The target is a toxin from Alphaproteobacteria.

Target sequence: MIEIRFSNAAENDLAQIDTYSVSTFGNAVAADYMGGFTGAFRKLRDFPEAGRAMPALGRGIRYLSYRQHGIVYQFTGDDLLIVRIIHHAMDARRAVKQVKP

Starting nanobody, numbered sequentially along the chain: QVQLQESGGGLVQAGGSLRLSCTTSGFTSGAFRISWFRQAPGEEREFVGAISLRYGSTDYADSVKGRFTISRDNAKNTFYLQMNSLKTEDTAVYYCAKGLPGGRASDPEDGLYWGQGTQVTVSS

This is the structural model for those sequences.
């Protein structure tokens, strides 16, 4: 069975998104937003190729949109790694280059 | 890479106590929740309890309320399940899981990381 893994950078991205959402919009809005991420990650477990392929960013790199963010992940055979969670206006190329798995 | 590891399982007599540990290998932010599940042979995984890392609040299955307590050691990224007044029906493999706060703690499908499990056997 494929298990999702998260890079350290992606976990930090999620923590920053949650912290910002709580401080800006309150606990209920933040919980709802983070719940949608859970749904998106479940979708990727079931359908690893659901995201758009982005080979310019590296082998197996894909992108799945969720609200104001994008999930940059890598799928190569049986391995599914969440590389970064970026705001849709952010340069994904720079964000991926900063990750050290 | 192992993200969660349970320990502290063993053999104990009914009425006794046992403390399980769940140690994380990485940073665990307030955006995550730690849940405990258990599974007896031939059964589906059953929710035991969870702790919200943001608020420190806990939630428990009805079958363990008042007997089990979840706590956190912030210094070592370790979470404990204190099990008191154990019964033979508590016999199971116990798992910890890490998930996002928007997921339902009681739903194993919302667990993103899982440990390998630790056996608890309660003898009469």
């Amino acid at each position: 069975m494929i298990e999702i893994r998260f890079s350290n950078a992606a976990e930090n991205d999620l923590a920053q998104i949650d912290t910002y959402s709580v401080s800006t919009f309150g606990n209920a809005v933040a919980a709802d937003y983070m719940g949608g991420f859970t749904g998106a990650f479940r979708k990727l477990r079931d359908f690893p190729e659901a995201g758009r392929a982005m080979p310019a960013l590296g082998r197996g790199i894909r992108y799945l949109s969720y609200r104001q963010h994008g999930i940059v992940y890598q799928f190569t055979g049986d391995d599914l790694l969440i590389v970064r969670i970026i705001h849709h206006a952010m340069d994904a190329r720079r964000a991926v280059k900063q990750v050290k798995p | 890479q192992v993200q969660l590891q349970e320990s502290g399982g063993g053999l104990v007599q009914a009425g006794g106590s046992l403390r399980l540990s769940c140690t994380t290998s990485g940073f665990t932010s307030g955006a995550f929740r730690i849940s405990w599940f258990r599974q007896a042979p031939g059964e589906e995984r059953e929710f035991v309890g969870a702790i919200s890392l943001r608020y420190g609040s806990t939630d428990y299955a009805d079958s363990v309320k008042g007997r089990f307590t979840i706590s956190r050691d912030n210094a070592k990224n370790t979470f404990y399940l204190q099990m008191n007044s154990l019964k033979t029906e508590d016999t199971a493999v116990y798992y910890c899981a890490k998930g996002l706060p928007g997921g339902r703690a009681s739903d194993p499908e919302d667990g993103l990381y899982w440990g390998q499990g630790t056996q608890v056997t309660v003898s009469s």

All structures and effects on binding here are a prediction model's plausible guesses, not measurements.

Problem: In the starting binder, Ala31 in CDR1 rests against target Asp18, and Gly111 in CDR3 grazes target Arg45. What does p.Ala31Ile + p.Gly111Ile do?

Solution: Predicted affinity is higher, and this variant becomes the working design. The pose shifts: Ile31 meets target Glu11, Leu14 and Ala15, and Ile111 gains a backbone hydrogen bond to Arg45. Binder Pro101 gains contacts, while binder Lys98 loses its salt bridge to Glu11. Added nonpolar packing probably helps, though neither replacement is tested alone.

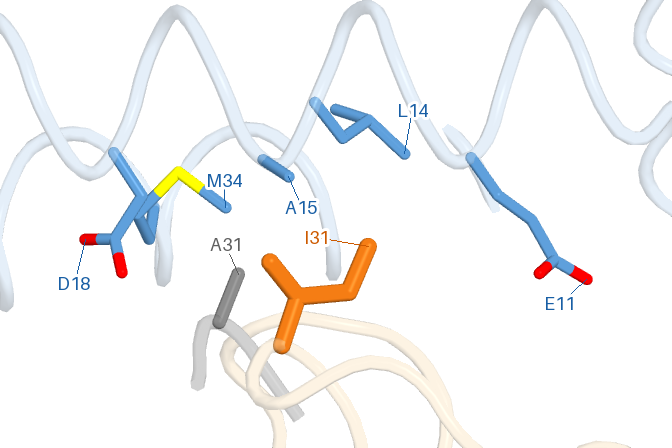
The p.Ala31Ile site, with the old side chain gray, the new one orange, and target Glu11, Leu14, Ala15, Asp18 and Met34 blue. Each close-up shows one of several predicted models, with close polar atoms joined by dashes; some don't hold up in repeat predictions, and the text doesn't count them.

Problem: Binder Tyr55 in CDR2 brushes target Asn27. In CDR3, Leu100 lies against target Phe6, Thr38, Phe41 and Arg42, and Leu112 against Ile4 and Phe6. How does p.Tyr55Leu + p.Leu100Thr + p.Leu112Tyr fare?

Solution: It comes out behind in the prediction, so the working design stays. Leu55 has no stable partner, Thr100 touches target Phe6, Leu14 and Phe41, and Tyr112 keeps leucine's partners. The pose shifts and binder Ile31 loses its packing, a possible cause.

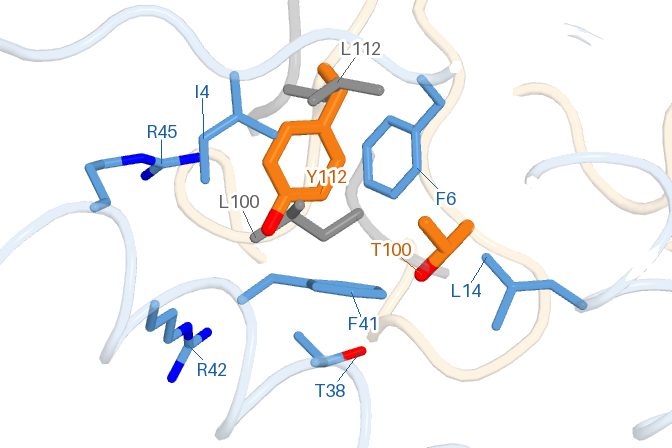
Replacements p.Leu100Thr + p.Leu112Tyr beside target Ile4, Phe6, Leu14, Thr38, Phe41, Arg42 and Arg45.

Problem: Binder Ile31 covers target Glu11, Leu14 and Ala15, and Ile111 has a backbone hydrogen bond to target Arg45. What follows from p.Ile31Ser + p.Ile111Ala?

Solution: The modelled interface deteriorates. Both smaller residues only skim those partners, and binder Gly102 and Glu109 lose backbone hydrogen bonds. The bulk of isoleucine may help seat the loops.

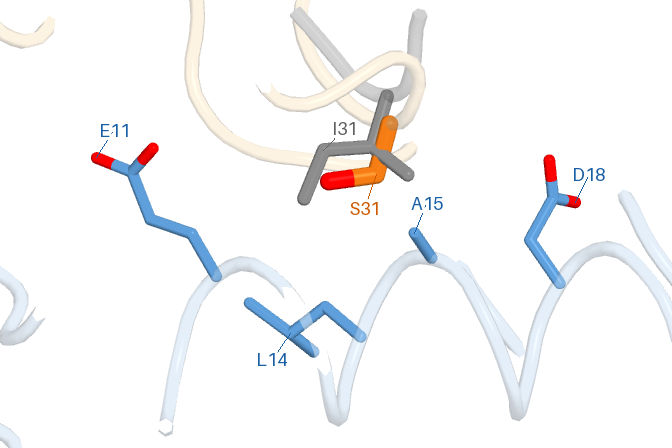
Replacement p.Ile31Ser with target Glu11, Leu14, Ala15 and Asp18.

Problem: Binder Phe32 in CDR1 leans on target Glu11, while Tyr113 in CDR3 lightly touches target Glu3, Ile4 and Arg5. What is expected of p.Phe32Arg + p.Tyr113Ile?

Solution: Predicted affinity is far lower. No reliable pose emerges, so contacts cannot explain the result, although the loss of aromatic rings may matter.

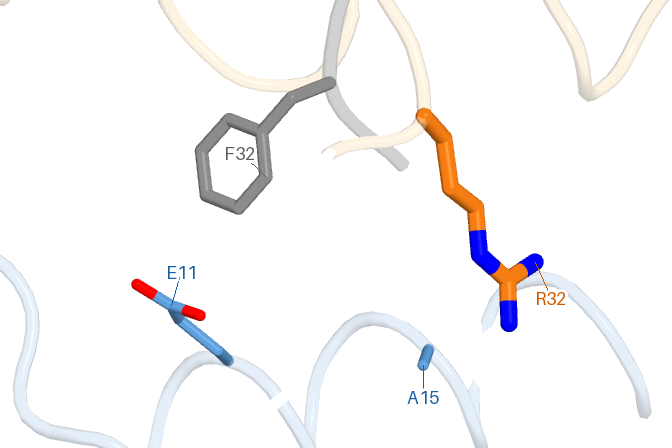
Replacement p.Phe32Arg laid onto the earlier design's pose, with target Glu11 and Ala15.

Problem: Binder Ile31 sits on target Glu11, Leu14 and Ala15, Tyr55 grazes target Asn27, and Tyr113 skims the target strand from Glu3 to Arg5. How does p.Ile31Leu + p.Tyr55Trp + p.Tyr113His compare?

Solution: This variant underperforms in silico. Leu31 meets target Leu14, Asp18 and Met34, Trp55 presses against Asn27, and His113 remains marginal. Binder Leu100 loses target Thr38 and binder Ile111 its bond to Arg45, which may outweigh the new packing.

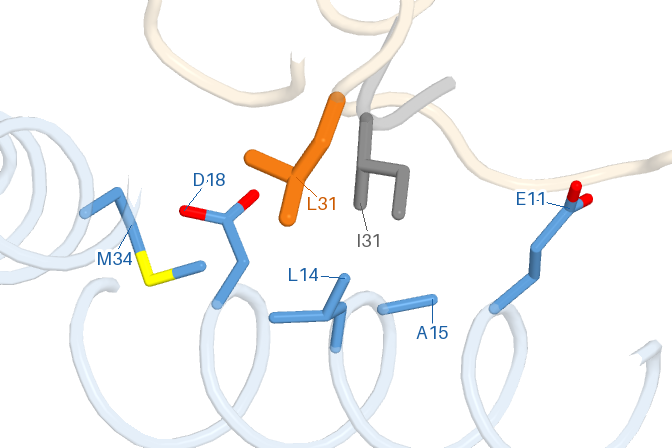
Replacement p.Ile31Leu among target Glu11, Leu14, Ala15, Asp18 and Met34.

Problem: In CDR3, Gly102 makes a backbone hydrogen bond to target Thr38, and Asp110 a salt bridge with target Arg42. What happens with p.Gly102His + p.Asp110Trp?

Solution: Predicted affinity is lower. In a shifted pose, His102 only brushes target Gly35, and Trp110 grazes Thr38 and Arg42. Trading a hydrogen bond and a charge pair for loosely placed rings is the likely cost.

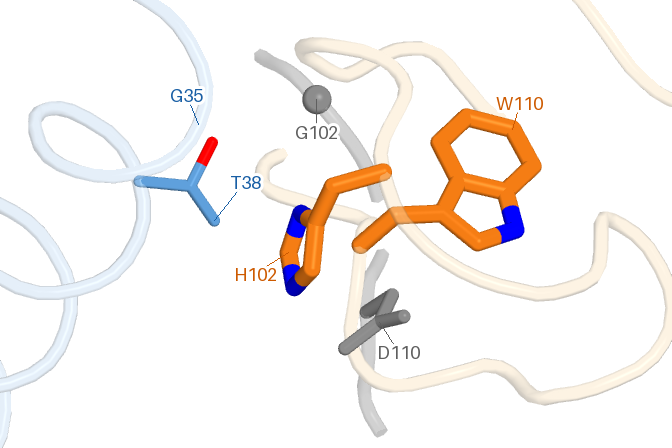
Replacements p.Gly102His + p.Asp110Trp near target Gly35 and Thr38, with the old binder laid onto the new pose.

Problem: Ser29 in CDR1 just reaches target Glu11, Arg54 in CDR2 packs and pairs with target Asp18, and binder Tyr113 skims target Glu3 to Arg5. Where does p.Ser29Ile + p.Arg54Tyr + p.Tyr113Leu land?

Solution: It comes out behind in the prediction, with its placement uncertain. Tyrosine lacks the positive charge that complements Asp18, which could contribute.

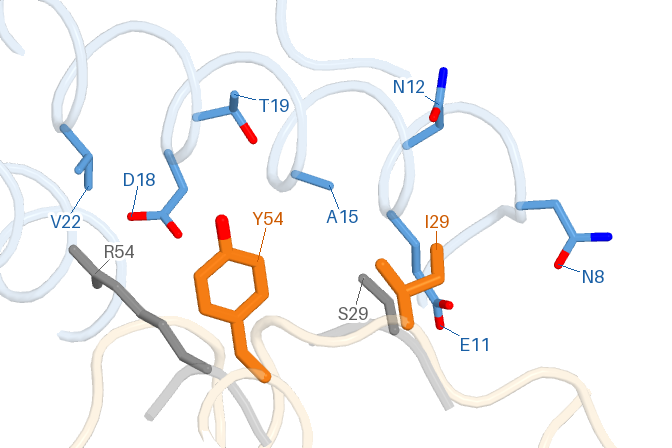
Replacements p.Arg54Tyr + p.Ser29Ile with target Asn8, Glu11, Asn12, Ala15, Asp18, Thr19 and Val22.

Problem: Binder Ile31 contacts target Glu11, Leu14 and Ala15, and binder Arg54 bridges to Asp18 on the same helix. What does p.Ile31Tyr + p.Arg54Glu bring?

Solution: The variant underperforms badly in silico and has no dependable pose. Glutamate may repel Asp18, and tyrosine may be too large for isoleucine's place.

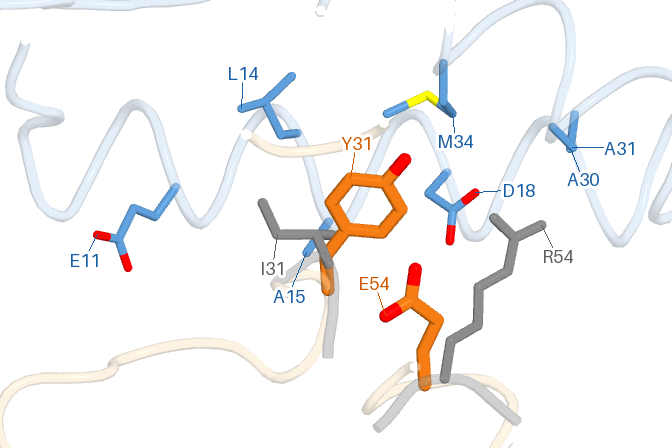
Replacements p.Ile31Tyr + p.Arg54Glu beside target Glu11, Leu14, Ala15, Asp18, Ala30, Ala31 and Met34.

Problem: Binder Gly102 has a backbone hydrogen bond to target Thr38. Glu109, also in CDR3, has one to target Arg45, plus a salt bridge with Arg42. How does p.Gly102Asn + p.Glu109Ile perform?

Solution: The modelled interface deteriorates. Asn102 rests on target Met34, and Ile109 keeps the backbone bond but cannot pair with Arg42. Binder Gly103 also loses its bond to Thr38, so weaker polar anchoring is a plausible reason.

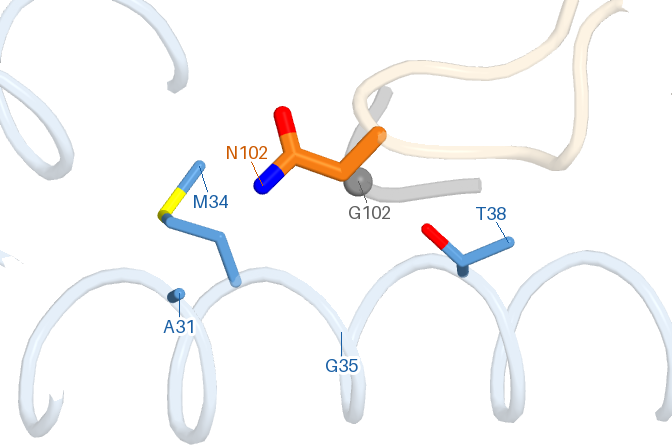
Replacement p.Gly102Asn near target Ala31, Met34, Gly35 and Thr38.

Problem: Binder Asp110 pairs with target Arg42, and binder Leu112 lies on target Ile4 and Phe6. What results from p.Asp110Trp + p.Leu112Met?

Solution: Predicted affinity is much lower, and the binder cannot be placed with confidence. Both variants carrying Trp110 fall behind, suggesting that the aspartate matters, though each includes another replacement.

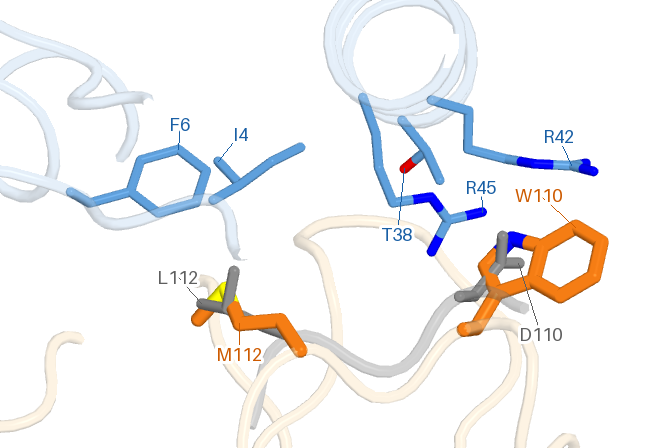
Replacements p.Leu112Met + p.Asp110Trp with target Ile4, Phe6, Thr38, Arg42 and Arg45.

Problem: In CDR3, Leu100 touches target Phe6, Thr38, Phe41 and Arg42, Gly102 bonds to Thr38, and Glu109 engages Arg42 and Arg45. What about p.Leu100Asp + p.Gly102Leu + p.Glu109Gln?

Solution: It comes out far behind in the prediction, without a trustworthy pose. Burying aspartate beside phenylalanine rings is probably costly, and losing glycine's flexibility or glutamate's charge could add to that.

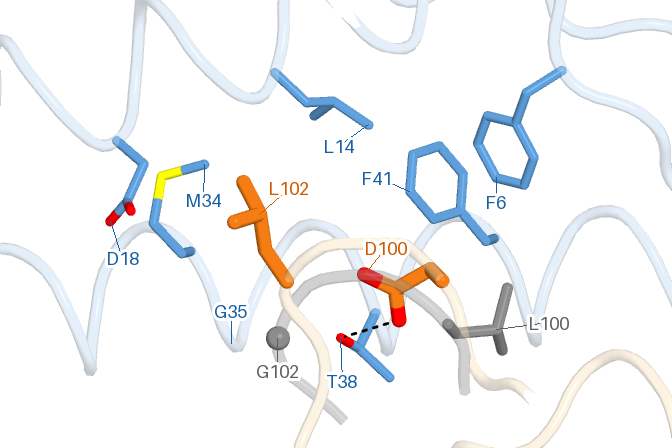
Replacements p.Gly102Leu + p.Leu100Asp among target Phe6, Leu14, Asp18, Met34, Gly35, Thr38 and Phe41.

Problem: Pro101 in CDR3 nestles against target Phe6, Leu14 and Phe41, with a backbone hydrogen bond to Thr38. Binder Leu100 shares much of that patch, and binder Ile31 covers target Glu11, Leu14 and Ala15. How does p.Ile31Arg + p.Leu100Lys + p.Pro101Asn turn out?

Solution: The modelled interface deteriorates sharply, leaving no credible pose. Charged and polar groups would presumably have to shed water on this largely nonpolar surface, with little in return.

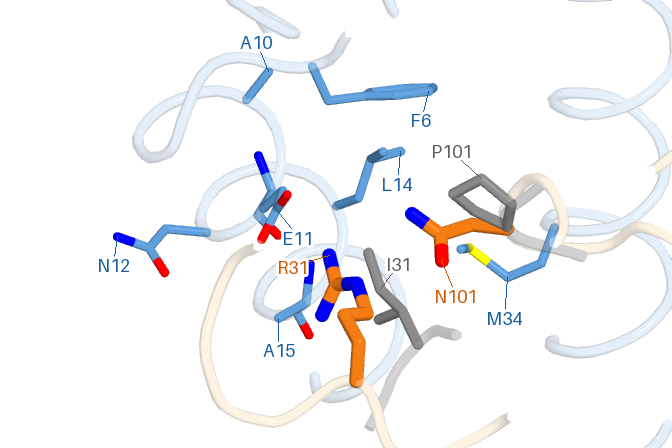
Replacements p.Pro101Asn + p.Ile31Arg laid onto the earlier design's pose, with target Phe6, Ala10, Glu11, Asn12, Leu14, Ala15 and Met34.

Problem: Binder Phe32 touches target Glu11, while binder Pro101 fits against target Phe6, Leu14 and Phe41 and bonds to Thr38. What is the effect of p.Phe32Asn + p.Pro101Leu?

Solution: Predicted affinity is lower, and the pose is too uncertain to read. Leucine is still nonpolar, so the missing feature may be proline's rigidity or the ring at position 32.

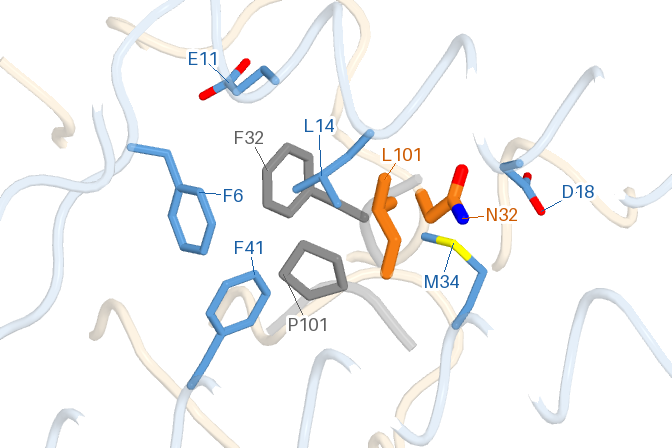
Replacements p.Pro101Leu + p.Phe32Asn laid onto the earlier design's pose, with target Phe6, Glu11, Leu14, Asp18, Met34 and Phe41.

Problem: Binder Arg54 forms a salt bridge with target Asp18, and binder Ile111 a backbone hydrogen bond to target Arg45. How does p.Arg54Val + p.Ile111Gln compare?

Solution: In silico it underperforms by a wide margin, and no convincing pose appears. Every variant that removes Arg54 falls behind, which points to its salt bridge without isolating it.

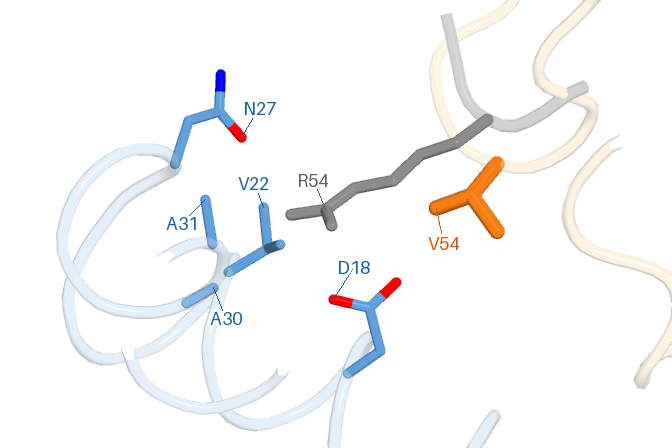
Replacement p.Arg54Val beside target Asp18, Val22, Asn27, Ala30 and Ala31.

Problem: Binder Ser29 and Tyr55 make glancing contact with target Glu11 and Asn27, respectively. What does p.Ser29Glu + p.Tyr55Leu do?

Solution: The variant comes out behind in the prediction. Glu29 settles against target Asn12 and Ala15, while Leu55 again finds no lasting partner. These contacts do not clearly explain the result, though an acid may be unwelcome near a helix bearing Glu11 and Asp18.

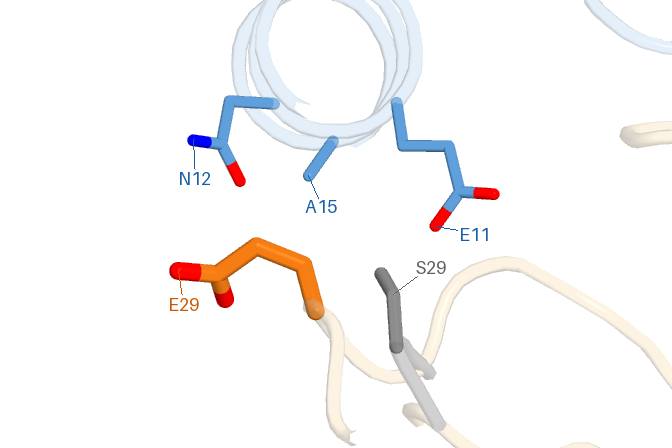
Replacement p.Ser29Glu with target Glu11, Asn12 and Ala15.

Problem: Binder Tyr55 grazes target Asn27, while Arg104 and Ser106 in CDR3 have no consistent target contact. What follows from p.Tyr55Arg + p.Arg104Glu + p.Ser106Arg?

Solution: Predicted affinity is far higher, and this becomes the working design. Arg55 forms a salt bridge with target Asp18, although binder Leu100 loses target Phe41 and binder Gly102 its bond to Thr38. The new charge pair is a likely contributor. Glu104 and Arg106 make no persistent contact, but could act indirectly.

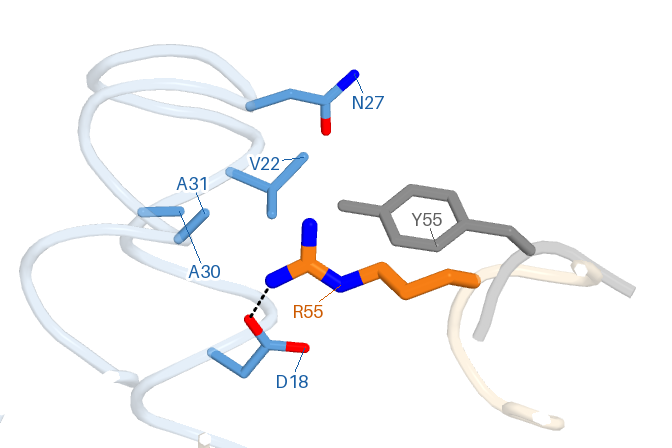
Replacement p.Tyr55Arg near target Asp18, Val22, Asn27, Ala30 and Ala31.

Problem: In CDR1, Gly30 has no regular target partner, and Phe32 now lies against target Phe6 and Glu11. How does p.Gly30Ser + p.Phe32Tyr fare?

Solution: It outperforms the working design in silico and takes its place. Tyr32 still rests on Glu11 and adds a hydrogen bond to it, though the Phe6 contact goes. Keeping the ring while adding a hydroxyl plausibly suits this acid. Ser30 gains no steady contact, but its contribution cannot be separated.

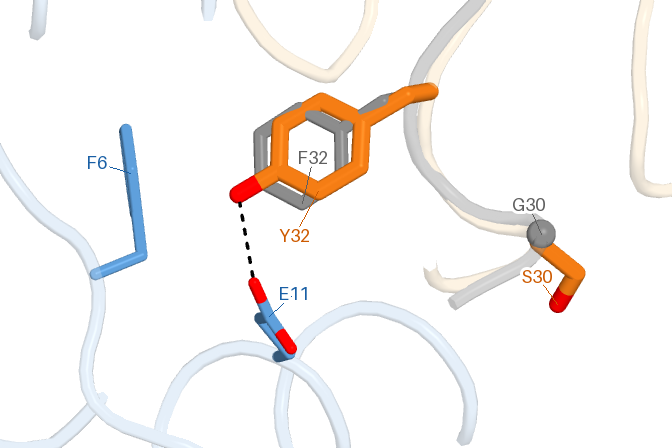
Replacements p.Phe32Tyr + p.Gly30Ser with target Phe6 and Glu11.

The best design overall carries p.Gly30Ser + p.Ala31Ile + p.Phe32Tyr + p.Tyr55Arg + p.Arg104Glu + p.Ser106Arg + p.Gly111Ile. Its predicted affinity is far higher than the starting nanobody's, and its interface is modelled with confidence.

Final sequence: QVQLQESGGGLVQAGGSLRLSCTTSGFTSSIYRISWFRQAPGEEREFVGAISLRRGSTDYADSVKGRFTISRDNAKNTFYLQMNSLKTEDTAVYYCAKGLPGGEARDPEDILYWGQGTQVTVSS

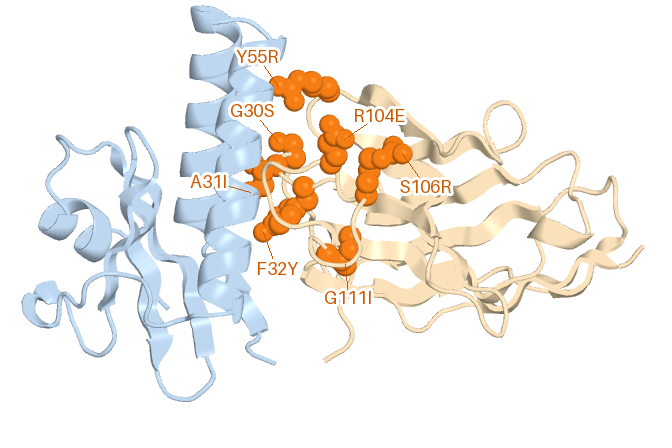
The whole final complex, with the target pale blue, the binder pale orange, and side chains that differ from the start as orange spheres.

Against this target, the predictions favor a nonpolar centre flanked by matched charges, although every variant combines replacements and individual roles remain inferences. At the centre, binder Pro101 fits target Phe6, Leu14 and Phe41, binder Leu100 lies along target Thr38 and Arg42, and binder Leu112 covers target Ile4 and Phe6. On the target's acidic helix, they favor binder Ile31 against Glu11, Leu14 and Ala15, an aromatic hydrogen bond donor at binder position 32 for Glu11, and arginines at 54 and 55 for Asp18.

On the basic side, they favor binder Asp110 opposite target Arg42, with binder Glu109 and Ile111 making backbone hydrogen bonds to target Arg45. Binder Gly102 and Gly103 add backbone bonds to target Gly35 and Thr38. The predictions argue against polar or charged residues at binder positions 31, 100 and 101, side chains at 102, loss of the ring at 32, and removal of the charges at 54 and 110.